# Fitting a nanobody to a helical surface of VPS35

The site on vacuolar protein sorting-associated protein 35 (VPS35), from flowering plants, poses a mixed chemical problem. Its helices display leucines and a glycine among charged and polar side chains, so a binder must cover nonpolar surface while accommodating groups that need water or hydrogen bonds. Every structure and binding outcome here is computed, and none is measured.

Target sequence: MNVFGVENRDTLTHKATGYSAKLLKKPDQCRAVYACSHLFWVDEQDGTKDGERVLLCLKRALRIANAAQQMANATRGSSGPVILFIEILNKYIYFFEKGNPQITSSVLQGLIELIKTEMQSDSTSDPSADAFLASTLRYIQFQKQKGGVMGEKYEPIKV

Starting nanobody: EVQLVESGGGLVQPGGSLRLSCAASGFDIFILRMAWFRQAPGKEREGVSGISARRGSTYYADSVKGRFTISSDNAKNTVYLQMNSLRPEDTAVYYCARYKELTSTRLRPSEMAYWGKGTLVTVSS

A model of the two together, with the target as the first chain:
Amino acid sequence: MNVFGVENRDTLTHKATGYSAKLLKKPDQCRAVYACSHLFWVDEQDGTKDGERVLLCLKRALRIANAAQQMANATRGSSGPVILFIEILNKYIYFFEKGNPQITSSVLQGLIELIKTEMQSDSTSDPSADAFLASTLRYIQFQKQKGGVMGEKYEPIKV
Amino acid sequence: EVQLVESGGGLVQPGGSLRLSCAASGFDIFILRMAWFRQAPGKEREGVSGISARRGSTYYADSVKGRFTISSDNAKNTVYLQMNSLRPEDTAVYYCARYKELTSTRLRPSEMAYWGKGTLVTVSS
Repeated sequence: MNVFGVENRDTLTHKATGYSAKLLKKPDQCRAVYACSHLFWVDEQDGTKDGERVLLCLKRALRIANAAQQMANATRGSSGPVILFIEILNKYIYFFEKGNPQITSSVLQGLIELIKTEMQSDSTSDPSADAFLASTLRYIQFQKQKGGVMGEKYEPIKV
Repeated sequence: EVQLVESGGGLVQPGGSLRLSCAASGFDIFILRMAWFRQAPGKEREGVSGISARRGSTYYADSVKGRFTISSDNAKNTVYLQMNSLRPEDTAVYYCARYKELTSTRLRPSEMAYWGKGTLVTVSS
């Protein structure tokens, strides 16, 4: 029998008011979507290298993460999943280093600034996100200091 | 590598309409803030409208409120300015611009990092 009269109302409440239940689903959707980027760019000599579809996957993941973050920003005392932006940034960095022409240093800079802005406005701290961003920025700075081809790619980025 | 390419300018009669486009490349207009400016002959460049696609917000100078609408198509990485009820004082070169920072809402030239080359709009009988 339908034992879930109360659960049906809870389900409708999540669908109708949606915010908290949507947040619980968004991280998995975001991660599945940005992982699809690897279907379009295979790091092999004759592998597919569809830079445009990679970027579309990453942009879609970014929109999912942003939707969750904007909902959290509208709710006092709520913390958004800012770590998702940092995960996406690291995926952008991977393809940037692989030479995807659709991913420029200016694109990376914009993502870094978005993450810093959202972490500043977040009502609660996330030590895991703080550490992950710090590690990512330290990596970029290290590449700049090393120089060479990769250092030149990162040179326009201010961390 | 950042490019902003405006189009859609031209000659139009008072009361007419034009739609300007700004095709952006080298960055994602969804993440960053964009603006339209204009410069009439002999005048300083002035802000017209701004947009943050990510936050879903738009801003307008008082002189164009109710007549102009800024919008974006994130899939095409393009910003638009729909200009209605045009007046001779709207005659100017219109510029697309990208903000330096994500948090600025001021329509000041000093807030902008990149500029297009502009498109001329002439409103004349």

Numbering runs sequentially along each chain rather than following an antibody scheme. Initially, the binder's CDR1 loop sets F30 and I31 against the helices, CDR2 pairs R54 and R55 with target E118, and CDR3 adds packing through L102.

## Variant 1

Q: In CDR1, F30 rests against target L62, R63 and N66. Is F30I good or bad for binding?

A: Very bad, by prediction. No reliable binding pose emerges. Isoleucine is hydrophobic too, but its branch next to the backbone may fit poorly here.

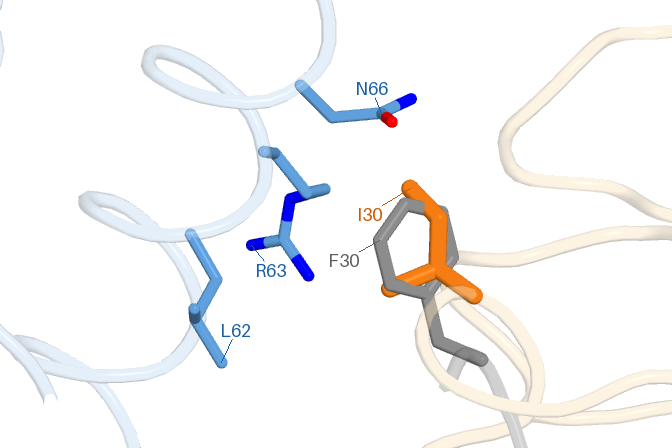
F30I is shown with the old side chain gray, the new one orange, and target L62, R63 and N66 blue. The close-ups each come from a single predicted structure, whose polar contacts are dashed; the text follows the consensus of the predictions, so the two can differ.

## Variant 2

Q: Binder R55 forms a salt bridge with target E118, and binder L102 lies against target E113 and L114. Is R55K/L102S harmful or helpful to the complex?

A: Helpful in the model, and both mutations are kept. K55 only grazes target Q70, and S102 target T117. Binder L32 replaces I31 on target G110, binder E101 meets target E113, and binder G26 loses its backbone hydrogen bond to target T104. The gain may reflect this resettling, and neither mutation can be credited alone.

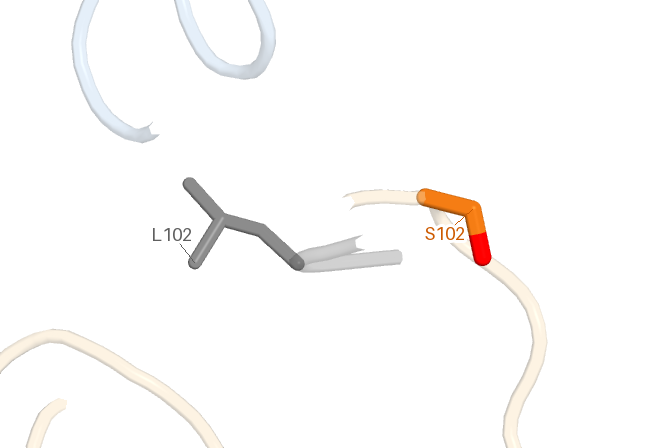
L102S is shown with the old binder laid onto the new pose.

## Variant 3

Q: Binder S102 just brushes target T117. Would S102N be preferred over the best design so far?

A: No, the serine version is predicted to bind better. N102 skims target E113. Binder F30, I31 and R98 gain contacts, but I31 leaves target L114, L32 leaves target G110, and G26 loses a backbone hydrogen bond to target S106. The losses may outweigh the gains.

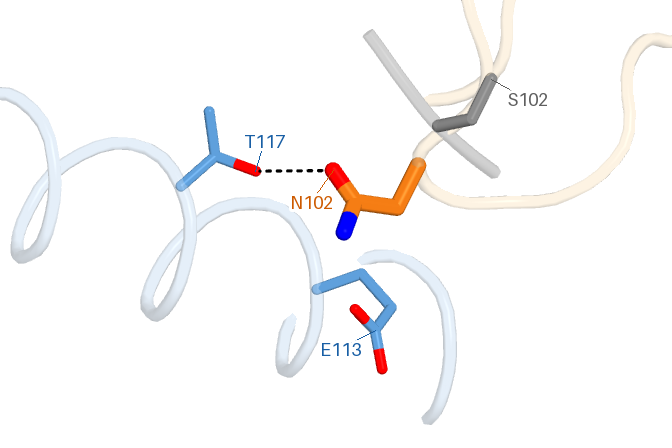
S102N appears near target E113 and T117, with the old binder laid onto the new pose.

## Variant 4

Q: After S102W replaces that same serine beside target T117, does the binder hold on more or less avidly?

A: Far less avidly, the prediction suggests. The binder finds no convincing placement, perhaps because the bulky indole cannot fit beside the helix.

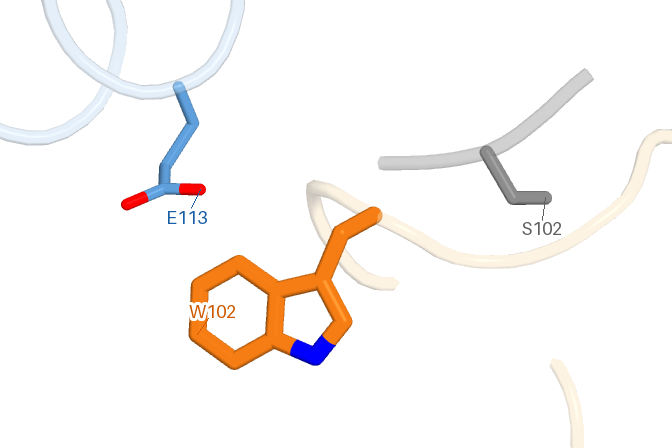
S102W is shown with target E113.

## Variant 5

Q: In CDR1, F30 now contacts target R63 and N66, while L32 covers target G110. If F30I/L32R were made, would binding suffer?

A: Yes, predicted binding would suffer badly, leaving no dependable pose. F30I is damaging alone in the starting design, so the arginine's share is unknown.

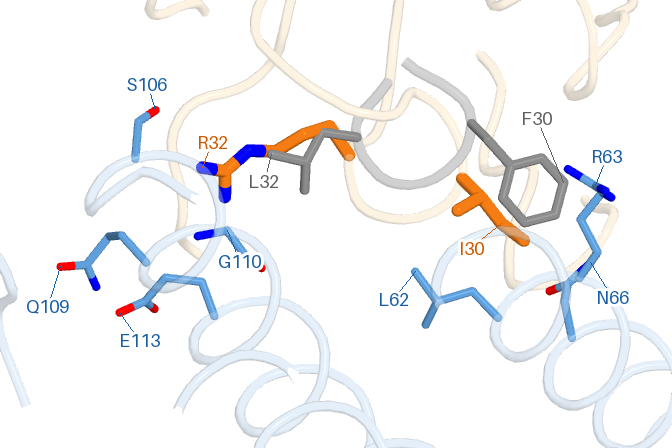
F30I/L32R is shown with target L62, R63, N66, S106, Q109, G110 and E113.

## Variant 6

Q: F30H changes the binder's ring that lies against target R63 and N66. Is that good or bad for binding?

A: Very bad, according to the model, which cannot place the binder with confidence. Histidine is aromatic but smaller and more polar, suggesting that a ring alone is insufficient.

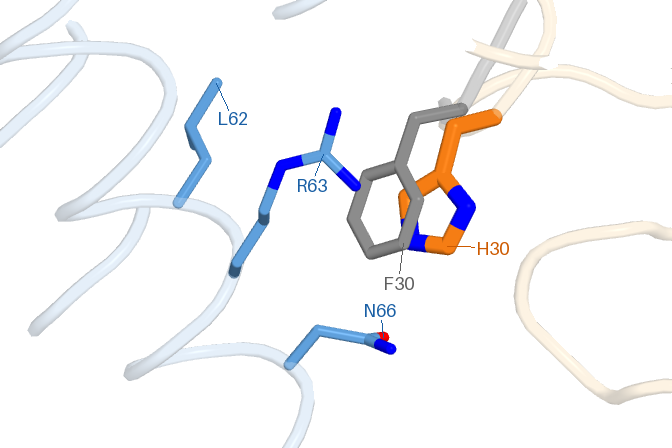
F30H is shown with target L62, R63 and N66.

## Variant 7

Q: Binder L32 covers target G110. In CDR3, S102 grazes target T117 and T103 has no steady partner. Is L32F/S102L/T103D harmful or helpful?

A: Helpful, by prediction, and all three carry forward. F32 still covers target G110, the restored L102 packs against target E113, L114 and T117, and D103 brushes T117. Binder F30 regains target L62, I31 regains target G110, and K55 hydrogen-bonds to target Q70, although G26 and E101 lose their contacts. Broader nonpolar packing may explain the gain, but no mutation is isolated.

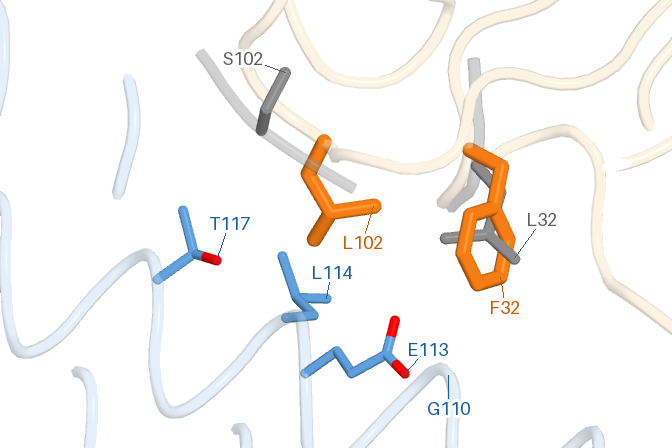
S102L and L32F appear with target G110, E113, L114 and T117, the old binder laid onto the new pose.

## Variant 8

Q: In CDR3, E101 now has no lasting target contact. Would E101D be preferred over the best design so far?

A: No, predicted binding is about equal, so E101 stays. The shorter acid also lacks a steady partner. Binder K55 loses its hydrogen bond to target Q70, apparently at little cost.

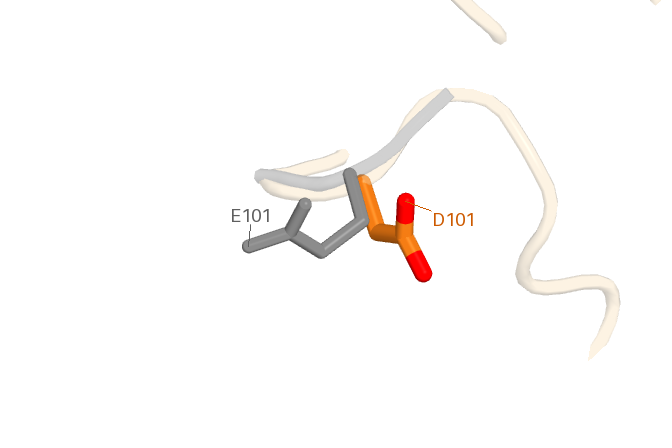
E101D is shown in close-up.

## Variant 9

Q: Binder F30 contacts target L62, R63 and N66; binder F32 covers target G110; and binder L102 meets target E113, L114 and T117. After F30R/F32Y/L102F, is binding more or less avid?

A: Much less avid, the computation suggests, with no trustworthy pose. Placing a charge beside target L62 is a plausible cause, though either enlarged side chain at 32 or 102 could contribute.

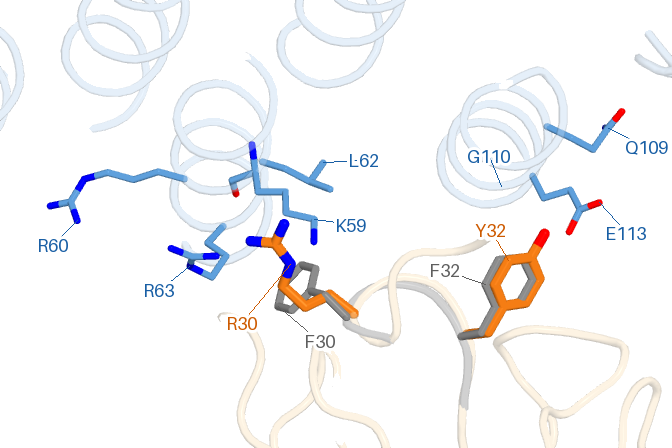
F30R and F32Y are laid onto the earlier pose, with target K59, R60, L62, R63, Q109, G110 and E113.

## Variant 10

Q: Binder R54 has a backbone hydrogen bond with target N66, packing with L114 and a salt bridge with E118. Binder F32 covers target G110, and binder D103 brushes target T117. Would binding suffer with F32L/R54I/D103W?

A: Yes, severely in the model, and no pose is convincing. Leucine at 32 is tolerated in earlier designs, so suspicion falls on losing the salt bridge or adding tryptophan's bulk.

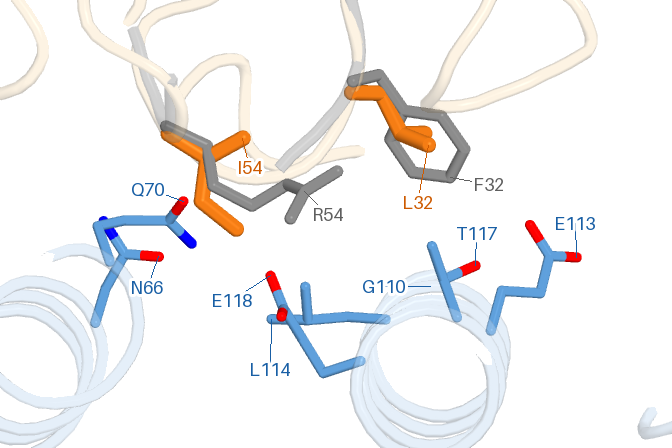
R54I and F32L are laid onto the earlier pose, with target N66, Q70, G110, E113, L114, T117 and E118.

## Variant 11

Q: Binder R106, in CDR3, makes no steady contact with the target. Is R106P good or bad for binding?

A: Good, by prediction, and it is kept. Proline makes no steady contact either, but backbone hydrogen bonds form between binder G26 and target S106, and between framework N74 and target K59. Proline may restrain the loop favorably, though local contacts do not explain the result.

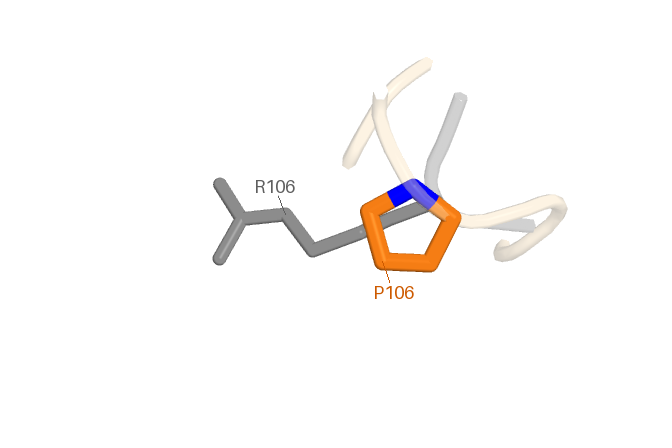
R106P is shown in close-up.

## Variant 12

Q: Binder F30 sits against target L62, R63 and N66. Is F30M harmful or helpful to the complex?

A: Helpful in the prediction, making this the best design so far. M30 retains target L62 and N66, while binder N74 takes up packing against target R63. A flexible, unbranched hydrophobic chain may follow this surface better than a rigid ring.

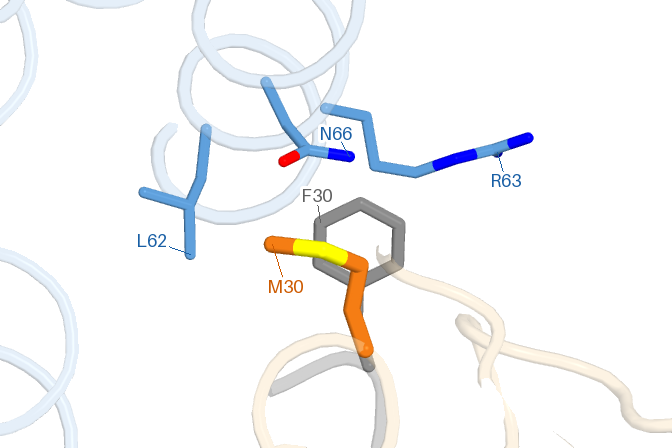
F30M is shown with target L62, R63 and N66.

## Variant 13

Q: In CDR2, K55 hydrogen-bonds to target Q70. Would K55Y be preferred for engaging the target?

A: No, the lysine version is expected to bind far better. Tyrosine leaves the binder without a reliable placement. Since variant 8 loses the same hydrogen bond harmlessly, ring bulk or lost positive charge near target E118 seems the likelier cause.

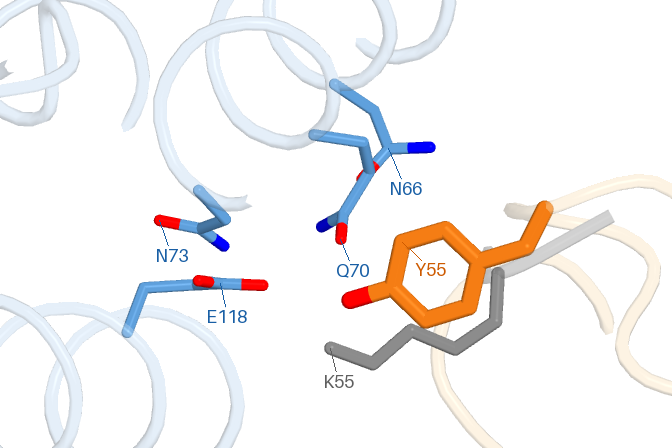
K55Y is laid onto the earlier pose, with target N66, Q70, N73 and E118.

## Variant 14

Q: Binder M30 nestles against target L62 and N66. After M30I, does the nanobody bind more or less avidly?

A: Far less avidly, by prediction. I30 touches target L62 and R63, and binder N74 loses its contacts with target K59 and R63. As in variant 1, branching near the backbone may disturb how the binder sits.

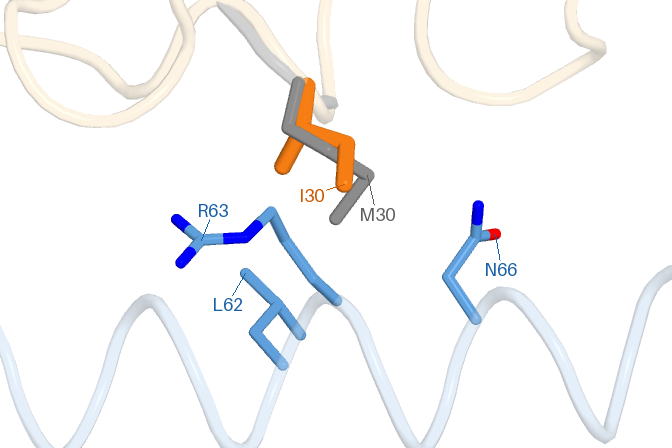
M30I is shown with target L62, R63 and N66.

## Variant 15

Q: In CDR1, G26 makes a backbone hydrogen bond with target S106. If G26T were made, would binding suffer?

A: Yes, modelled binding would suffer. The hydrogen bond survives, so the contacts offer no explanation. Glycine may permit a backbone shape that threonine strains.

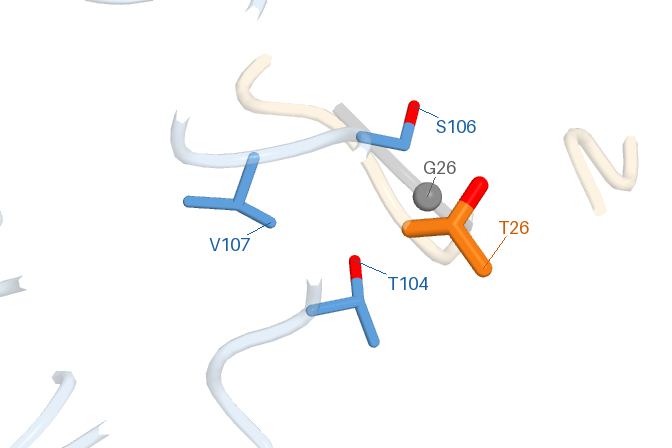
G26T is shown with target T104, S106 and V107.

## Variant 16

Q: Binder I31 packs among target L62, G110, L111 and L114; binder R54 engages target N66 and E118; and binder L102 lies on target L114 and T117. Is I31V/R54H/L102K good or bad for binding?

A: Very bad, by prediction, with no credible pose. Valine offers less packing, histidine probably forfeits the salt bridge, and lysine brings charge beside a leucine. Any of these could be responsible.

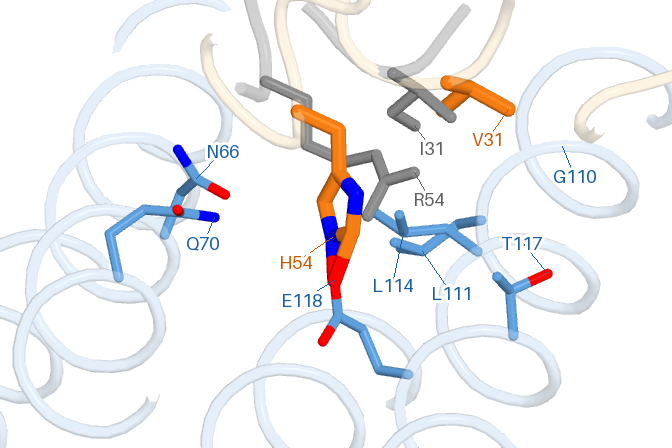
R54H and I31V are shown with target N66, Q70, G110, L111, L114, T117 and E118.

## What the target favors

Variant 12 is the overall best, carrying F30M/L32F/R55K/T103D/R106P. It is predicted to bind far better than the starting nanobody, through a confidently modelled interface.

Final sequence: EVQLVESGGGLVQPGGSLRLSCAASGFDIMIFRMAWFRQAPGKEREGVSGISARKGSTYYADSVKGRFTISSDNAKNTVYLQMNSLRPEDTAVYYCARYKELDSTPLRPSEMAYWGKGTLVTVSS

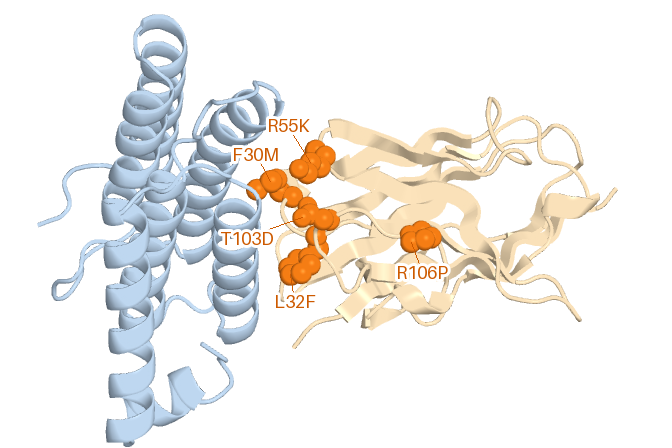
The final complex shows the target in pale blue, the binder in pale orange, and side chains that differ from the start as orange spheres.

The predictions favor hydrophobic binder residues over target L62, G110, L111 and L114: methionine at 30, with phenylalanine second, isoleucine at 31, phenylalanine at 32 and leucine at 102. Support for the last three comes from contacts and combined mutations only.

Around this patch, they favor binder R54 paired with target E118, a flexible positive side chain at 55, and glycine at 26. Framework N74 adds contacts with target K59 and R63, and proline at binder position 106 appears to help indirectly.

They argue against isoleucine or histidine at binder position 30, tyrosine at 55, threonine at 26, and asparagine or tryptophan at 102. Less certainly, they also discourage replacing R54 or putting charged side chains at the hydrophobic positions.